# Side-chain replacements in a nanobody modelled against corrinoid adenosyltransferase

The target was corrinoid adenosyltransferase from Gammaproteobacteria.

Target sequence: MRISTKTGDQGMTDVYQNRLQKDDLWVEVFGTIDELIAAIGIARAQINFPKKYNQRCQSIQKNLSALYVRLNQKTSLKRWIKAVEQQIDQLETILPPLHAFILPGDHLNAAYCHLARTICRRLERRVITLSHQHVINPGALPYLNRLSDLLFLIARALEFVELEK

Starting nanobody, numbered sequentially along the chain: QVQLQESGGGLVQAGGSLRLSCAGSGRTDSIEITAWFRQAPGKEREFVSSIYYINGRLVYRDSVKGRFTIARDNAANAVYLQMNSLKPEDTAVYYCAASLEDDWPIYWGQGTQVTVSS

A model of the two together, with the target as the first chain:
Amino acid sequence: MRISTKTGDQGMTDVYQNRLQKDDLWVEVFGTIDELIAAIGIARAQINFPKKYNQRCQSIQKNLSALYVRLNQKTSLKRWIKAVEQQIDQLETILPPLHAFILPGDHLNAAYCHLARTICRRLERRVITLSHQHVINPGALPYLNRLSDLLFLIARALEFVELEK
Amino acid sequence: QVQLQESGGGLVQAGGSLRLSCAGSGRTDSIEITAWFRQAPGKEREFVSSIYYINGRLVYRDSVKGRFTIARDNAANAVYLQMNSLKPEDTAVYYCAASLEDDWPIYWGQGTQVTVSS
């Protein structure tokens, strides 16, 4: 986190340091972003994690790293949202309709994706809380909401392609 | 890239049978899921059946369970849909689709017409 304090914006550096000292909400949001990046890393590092989901997860980790800066900016996140929505549509098309709840734990790769999904949902709640007191990038909440849906669908895909039958 | 070609459609009387084939070419070794969809005139495309290659799992739309059977011939790089006890409601263009393990796009065939007359 201290590495990102050199954003090149004089007001941002001072506000960032003051924000860390005065408002635990920013500390919670940044810490949860870092936790989500790590959880996605654990999921994609699993043996036999499919290449296409690995590549998508790497791209998501890069976007989350950029979110540290973009969260309090007005830079559009529409490209991030569109990419996730396209992937959601593709998985919803090819996966069968969901008729029953899936209990995480029967497939290790899927279980780690569900863990990342729950952390993503917690990050969304932290950003909602932050948004009550601060102006937040309007794309942040839609992006996180879609991201948790994508992580769910990736977990479903992994459950259907598990090696044992 | 994968190319899919359906065949085996046609006109059949109610109660009859047809067998659809989905022949794949290109990167067929990368296919993880092959599915059948159908689209009747004026309706949205709907799921019919799928097969998951790694574990052999089969999925069927409720309205076709017991009448349709999906099967894979790995040596021929083909997936079949055996359709028995056909009803006029089964009239549609049938499409096969494939999802690859290493690529995001869904690859679609051109479709084959199935017409079930009363």

All structures and effects were computed rather than measured, with each effect obtained by comparing predicted interfaces.

## CDR2 and the neighbouring loops

With p.Val59Ile and p.Asp102Ile included, the binder was predicted to fall far short of its parent, the starting design. Val59 in CDR2 had rested against target Pro96, whereas Asp102 in CDR3 had no consistent partner. The variant could not be placed reliably on the target, and neither replacement could be blamed individually.

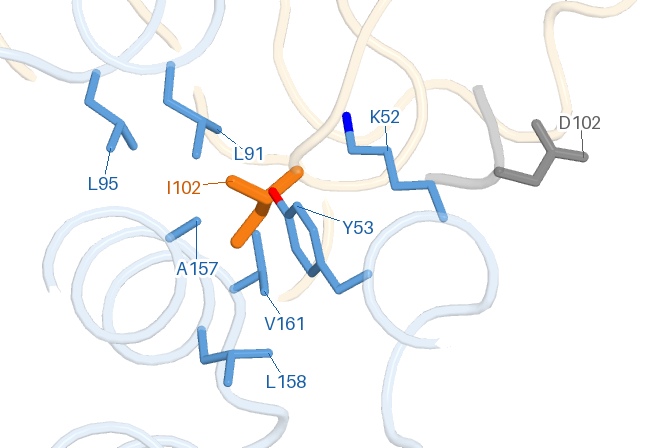
The p.Asp102Ile variant laid onto its parent's pose near target Lys52, Tyr53 and Leu91, with the old side chain gray, the new one orange and target residues blue. Here and below, any dashes link polar atoms that lie close in one sampled model; the text follows the consensus of the predictions, so the two can differ.

Grafting p.Leu58Lys onto the parent greatly improved its predicted grip. Neither side chain at this CDR2 position made lasting contact with the target, but the adjacent Arg57 gained a hydrogen bond to the backbone of target Glu159. The benefit may therefore have been indirect, arising from how the loop sat. This variant became the parent.

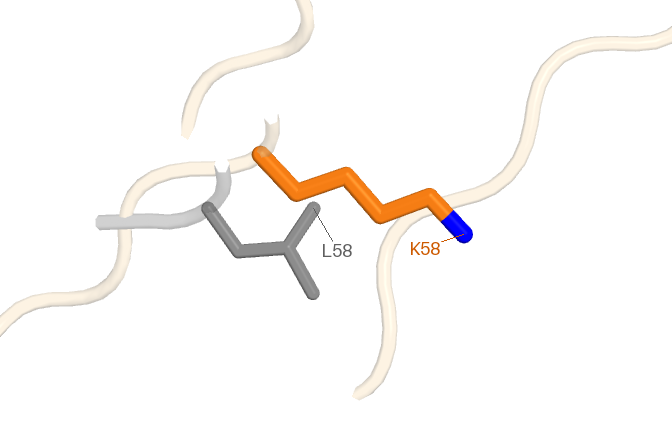
The p.Leu58Lys replacement, with no target residue close enough to be drawn.

For p.Tyr52Phe with p.Pro105Glu, predicted binding went up. In CDR2, Tyr52 had contacted target Phe160 and Val161; Phe52 contacted Leu95, Pro96 and Phe160, a nonpolar patch that plausibly suited a ring without a hydroxyl. In CDR3, Pro105 had only grazed target Gln90, whereas Glu105 formed a hydrogen bond with Gln86. Binder Trp104 also reached Gln90, although Phe37 left target Thr93 and Ser99 lost its hydrogen bond to target Lys52. The replacements were not tested separately, and both were carried forward.

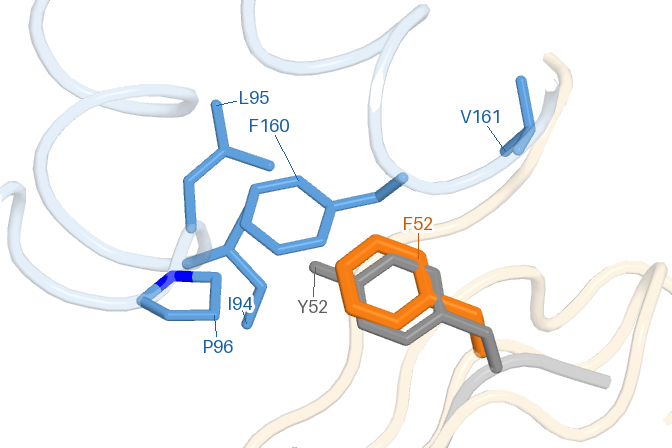
The p.Tyr52Phe replacement beside target Leu95, Pro96, Phe160 and Val161.

Once p.Glu32Lys and p.Phe52Val were included, the binder was expected to perform far worse than the parent, and no dependable pose emerged. Glu32 in CDR1 had formed a salt bridge with target Lys52, so lysine would have set like charges together. Valine removed the ring that covered target Leu95, Pro96 and Phe160. Either change could have been responsible, and both were discarded.

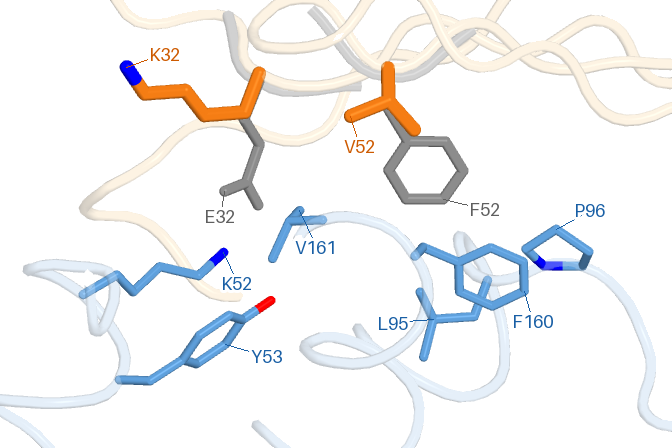
The p.Glu32Lys and p.Phe52Val variant laid onto its parent's pose, near target Lys52, Tyr53, Pro96 and Phe160.

## Contacts with target Ile94 and the C-terminal segment

Introducing p.Ile33Val greatly loosened the predicted grip. Valine at this CDR1 position still touched target Ile94, as isoleucine had. However, binder Phe52 lost target Leu95 and Pro96, while Phe37 regained Thr93. This suggested that removing a single carbon had shifted how the binder sat, and the parent was retained.

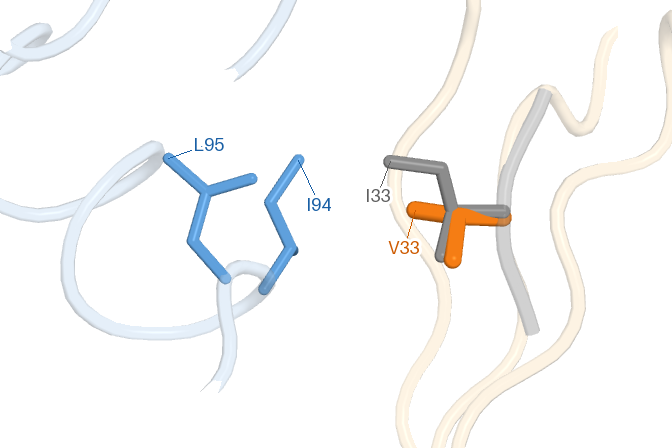
The p.Ile33Val replacement beside target Ile94 and Leu95.

With p.Arg57Lys, predicted binding stayed about level. Arg57 in CDR2 had lain against target Phe160 and formed a salt bridge with Glu164. Lysine kept the Phe160 contact without the bridge, implying that this ion pair contributed little. Arginine remained in the parent.

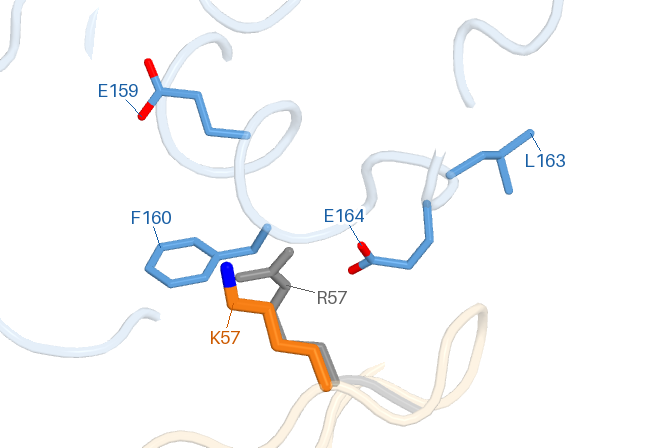
The p.Arg57Lys replacement near target Glu159, Phe160 and Glu164.

A binder carrying p.Arg57Met and p.Ile106Leu was predicted to trail the parent by a wide margin. Methionine removed the positive charge beside target Phe160 and Glu164. Leucine moved the branch point of a CDR3 side chain that had fitted against target Gln90, Thr93 and Ile94. The variant had no trustworthy pose from which to separate these effects, and it was dropped.

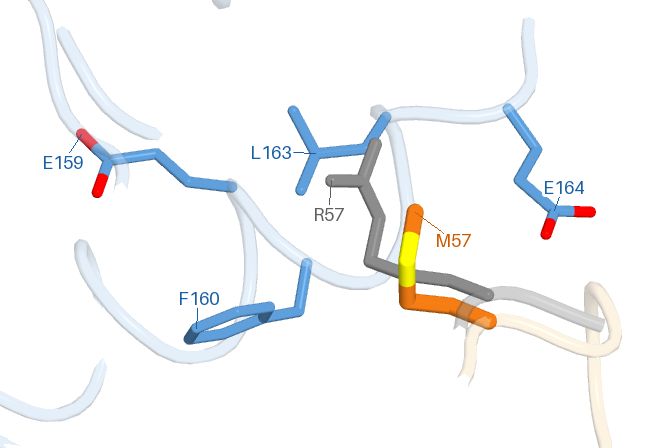
The p.Arg57Met replacement near target Glu159, Phe160 and Glu164.

## The Pro96 patch and the adjoining helix

Adding p.Ser50Gly and p.Leu100Val to the parent weakened its modelled hold considerably. Ser50 in CDR2 had brushed target Pro96, and glycine made no persistent contact. In CDR3, Val100 preserved the backbone hydrogen bond from Leu100 to target Lys52, and binder Phe37 gained contacts with Thr93 and Ile94. These changes did not explain the decline, and neither replacement was kept.

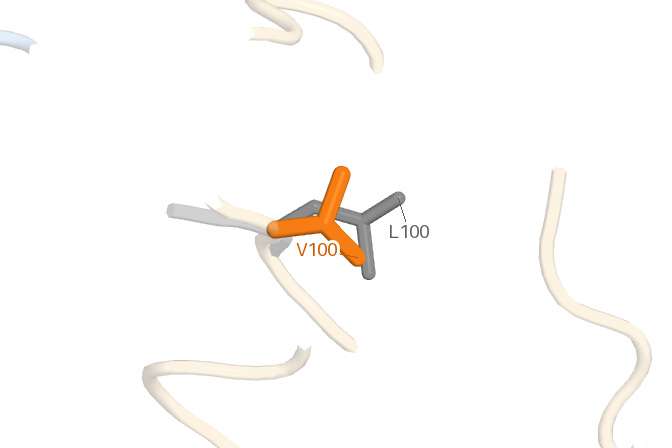
The p.Leu100Val replacement, with no target residue near enough to be shown.

In the case of p.Phe52Asp, predicted binding fell steeply, and the binder could not be positioned with confidence. A short, charged side chain had replaced the ring lying on target Leu95, Pro96 and Phe160. Aspartate probably covered this nonpolar surface poorly and was costly to bury there. Phe52 was retained.

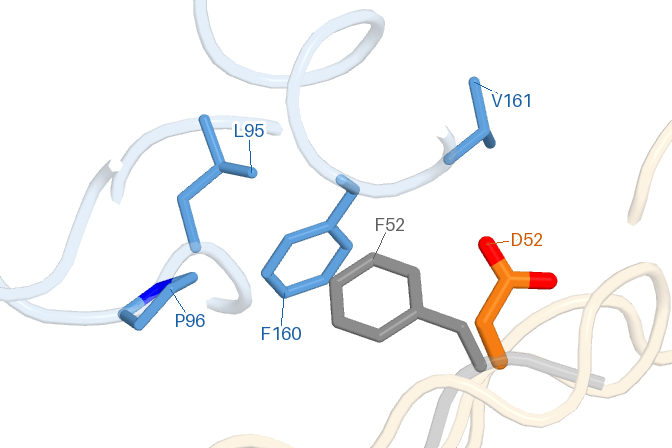
The p.Phe52Asp replacement beside target Leu95, Pro96, Phe160 and Val161.

With p.Ile106Met in place, the binder was expected to fall well below the parent. Methionine kept isoleucine's contacts with target Gln90 and Ile94 but lost Thr93, which binder Phe37 picked up. Binder Phe52 again parted from target Leu95 and Pro96. A flexible, unbranched chain apparently fitted this helical surface less well than a compact one, and the variant was set aside.

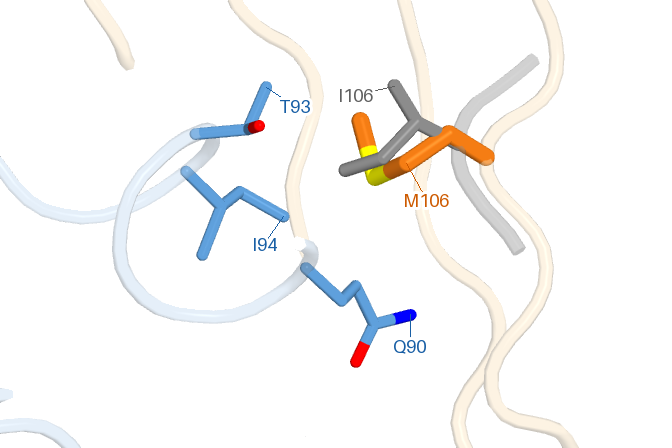
The p.Ile106Met replacement beside target Gln90, Thr93 and Ile94.

Grafting p.Ile33Met and p.Asp103Val onto the parent sharply reduced its predicted grip. Met33 still met target Ile94, but Val103 in CDR3 only skimmed target Lys52, to which the Asp103 backbone had been hydrogen-bonded. Binder Ser99 and Trp104 gained hydrogen bonds to that lysine, and Phe37 reached Thr93. Meanwhile, binder Phe47 lost target Pro97, and Phe52 lost Leu95 and Pro96. The new bonds apparently did not compensate, although the fault could not be assigned to either replacement. The parent was unchanged.

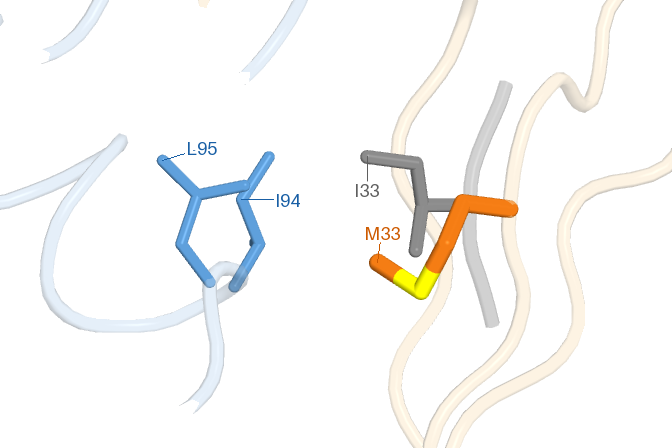
The p.Ile33Met replacement beside target Ile94 and Leu95.

For p.Ser50Leu, computed binding dropped substantially. Leucine made full contact with target Pro96, which serine had hardly reached, and binder Ser99 gained hydrogen bonds to target Lys52 and Gln90. However, binder Phe52 lost Leu95 and Pro96, suggesting that the larger side chain had crowded the ring off its patch. Ser50 was kept.

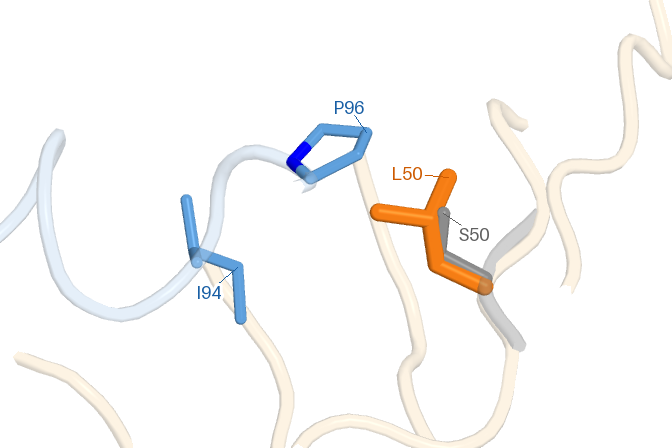
The p.Ser50Leu replacement beside target Ile94 and Pro96.

## CDR3 against target Lys52 and Gln90

When it included p.Glu101Leu, the binder was predicted to underperform the parent. Both side chains made only marginal contact with target Lys52, so the contacts offered no clear explanation. Losing a negative charge near that lysine, or exposing a nonpolar group to solvent, may have contributed. Glu101 stayed.

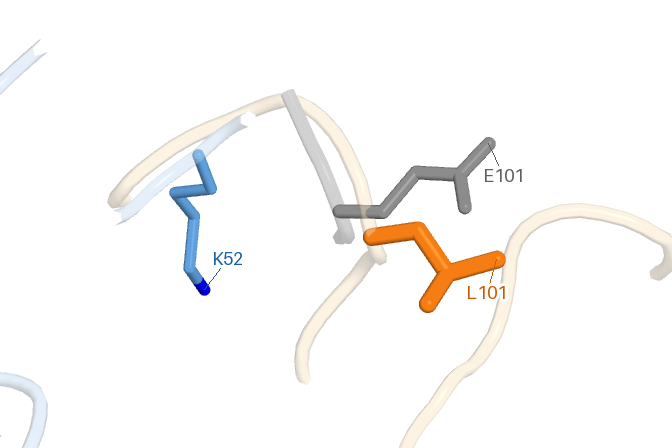
The p.Glu101Leu replacement near target Lys52.

Introducing p.Ser99Thr improved the parent's predicted grip. Serine had contacted target Ile94; threonine kept that contact and added Gln90. Elsewhere, binder Glu32 gained a hydrogen bond to target Tyr53, Phe37 reached Ile94, and Trp104 reached Gln86. The extra methyl group probably filled a small space against the helix while preserving the hydroxyl. This variant became the parent.

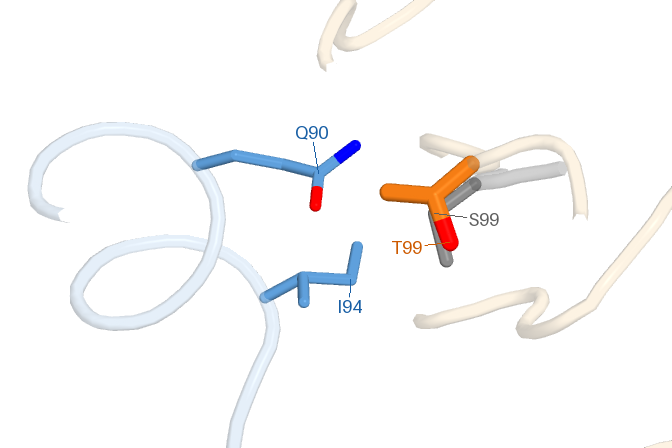
The p.Ser99Thr replacement beside target Gln90 and Ile94.

With p.Thr99Trp, predicted binding went down markedly, and no reliable binding arrangement was found. The space beside target Gln90 and Ile94 had accommodated serine and threonine but was probably too small for an indole ring. Thr99 was retained.

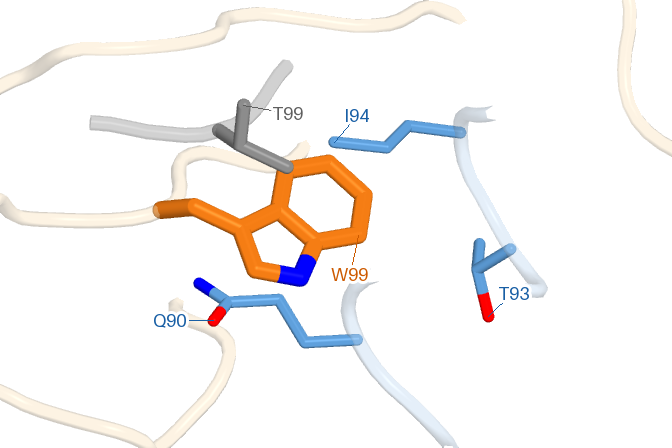
The p.Thr99Trp replacement near target Gln90, Thr93 and Ile94.

A binder including p.Ile106Val was expected to track the parent closely. In this parent, Ile106 contacted target Gln90 and Thr93, and valine preserved both contacts, although binder Glu32 lost its hydrogen bond to target Tyr53. Unlike methionine, valine shares isoleucine's branching at the beta carbon, which may explain why it was tolerated. It offered no clear gain and was not adopted.

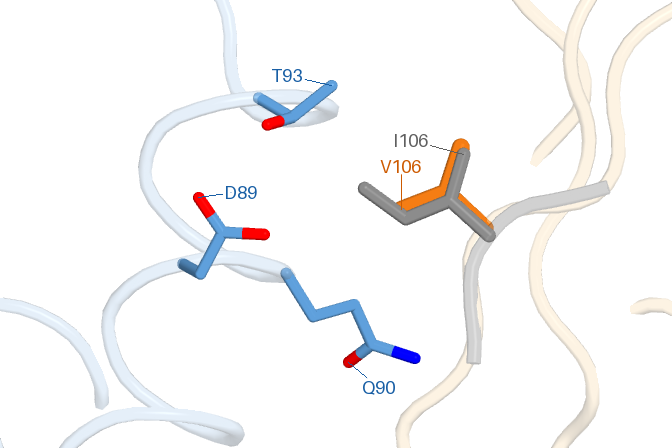
The p.Ile106Val replacement near target Asp89, Gln90 and Thr93.

## The resulting interface

The best design combined p.Tyr52Phe, p.Leu58Lys, p.Ser99Thr and p.Pro105Glu. It was predicted to bind far better than the starting nanobody, and its interface was modelled with confidence.

Final sequence: QVQLQESGGGLVQAGGSLRLSCAGSGRTDSIEITAWFRQAPGKEREFVSSIFYINGRKVYRDSVKGRFTIARDNAANAVYLQMNSLKPEDTAVYYCAATLEDDWEIYWGQGTQVTVSS

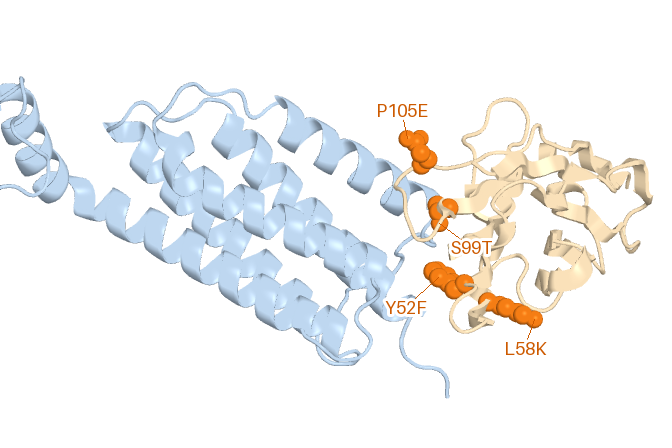
The whole final complex, with the target pale blue, the binder pale orange and the side chains that differ from the start shown as orange spheres.

The predictions favored an aromatic ring at binder position 52, covering target Leu95, Pro96, Phe160 and Val161, with a small serine nearby at position 50. Several much poorer variants shared the loss of this ring's contacts with Leu95 and Pro96, even when they gained contacts elsewhere. Toward the target's C terminus, binder Asn55 and Arg57 bonded to the backbone. Lysine was tolerated at position 57 and was preferred to leucine at 58, despite making no lasting contact there.

Along the target helix bearing Gln90, Thr93 and Ile94, the predictions favored compact, beta-branched side chains: isoleucine at binder position 33, threonine at 99, and isoleucine or valine at 106. Binder Trp104 spanned this helix and the one bearing target Lys52, though it was never varied. The polar contacts came from binder Glu105 at target Gln86, and from Glu32 and the CDR3 backbone at target Lys52, with an acidic residue also preferred at binder position 101.

The predictions argued against aspartate at binder position 52, bulky side chains at 50 or 99, valine at 33, leucine at 101 and methionine at 106.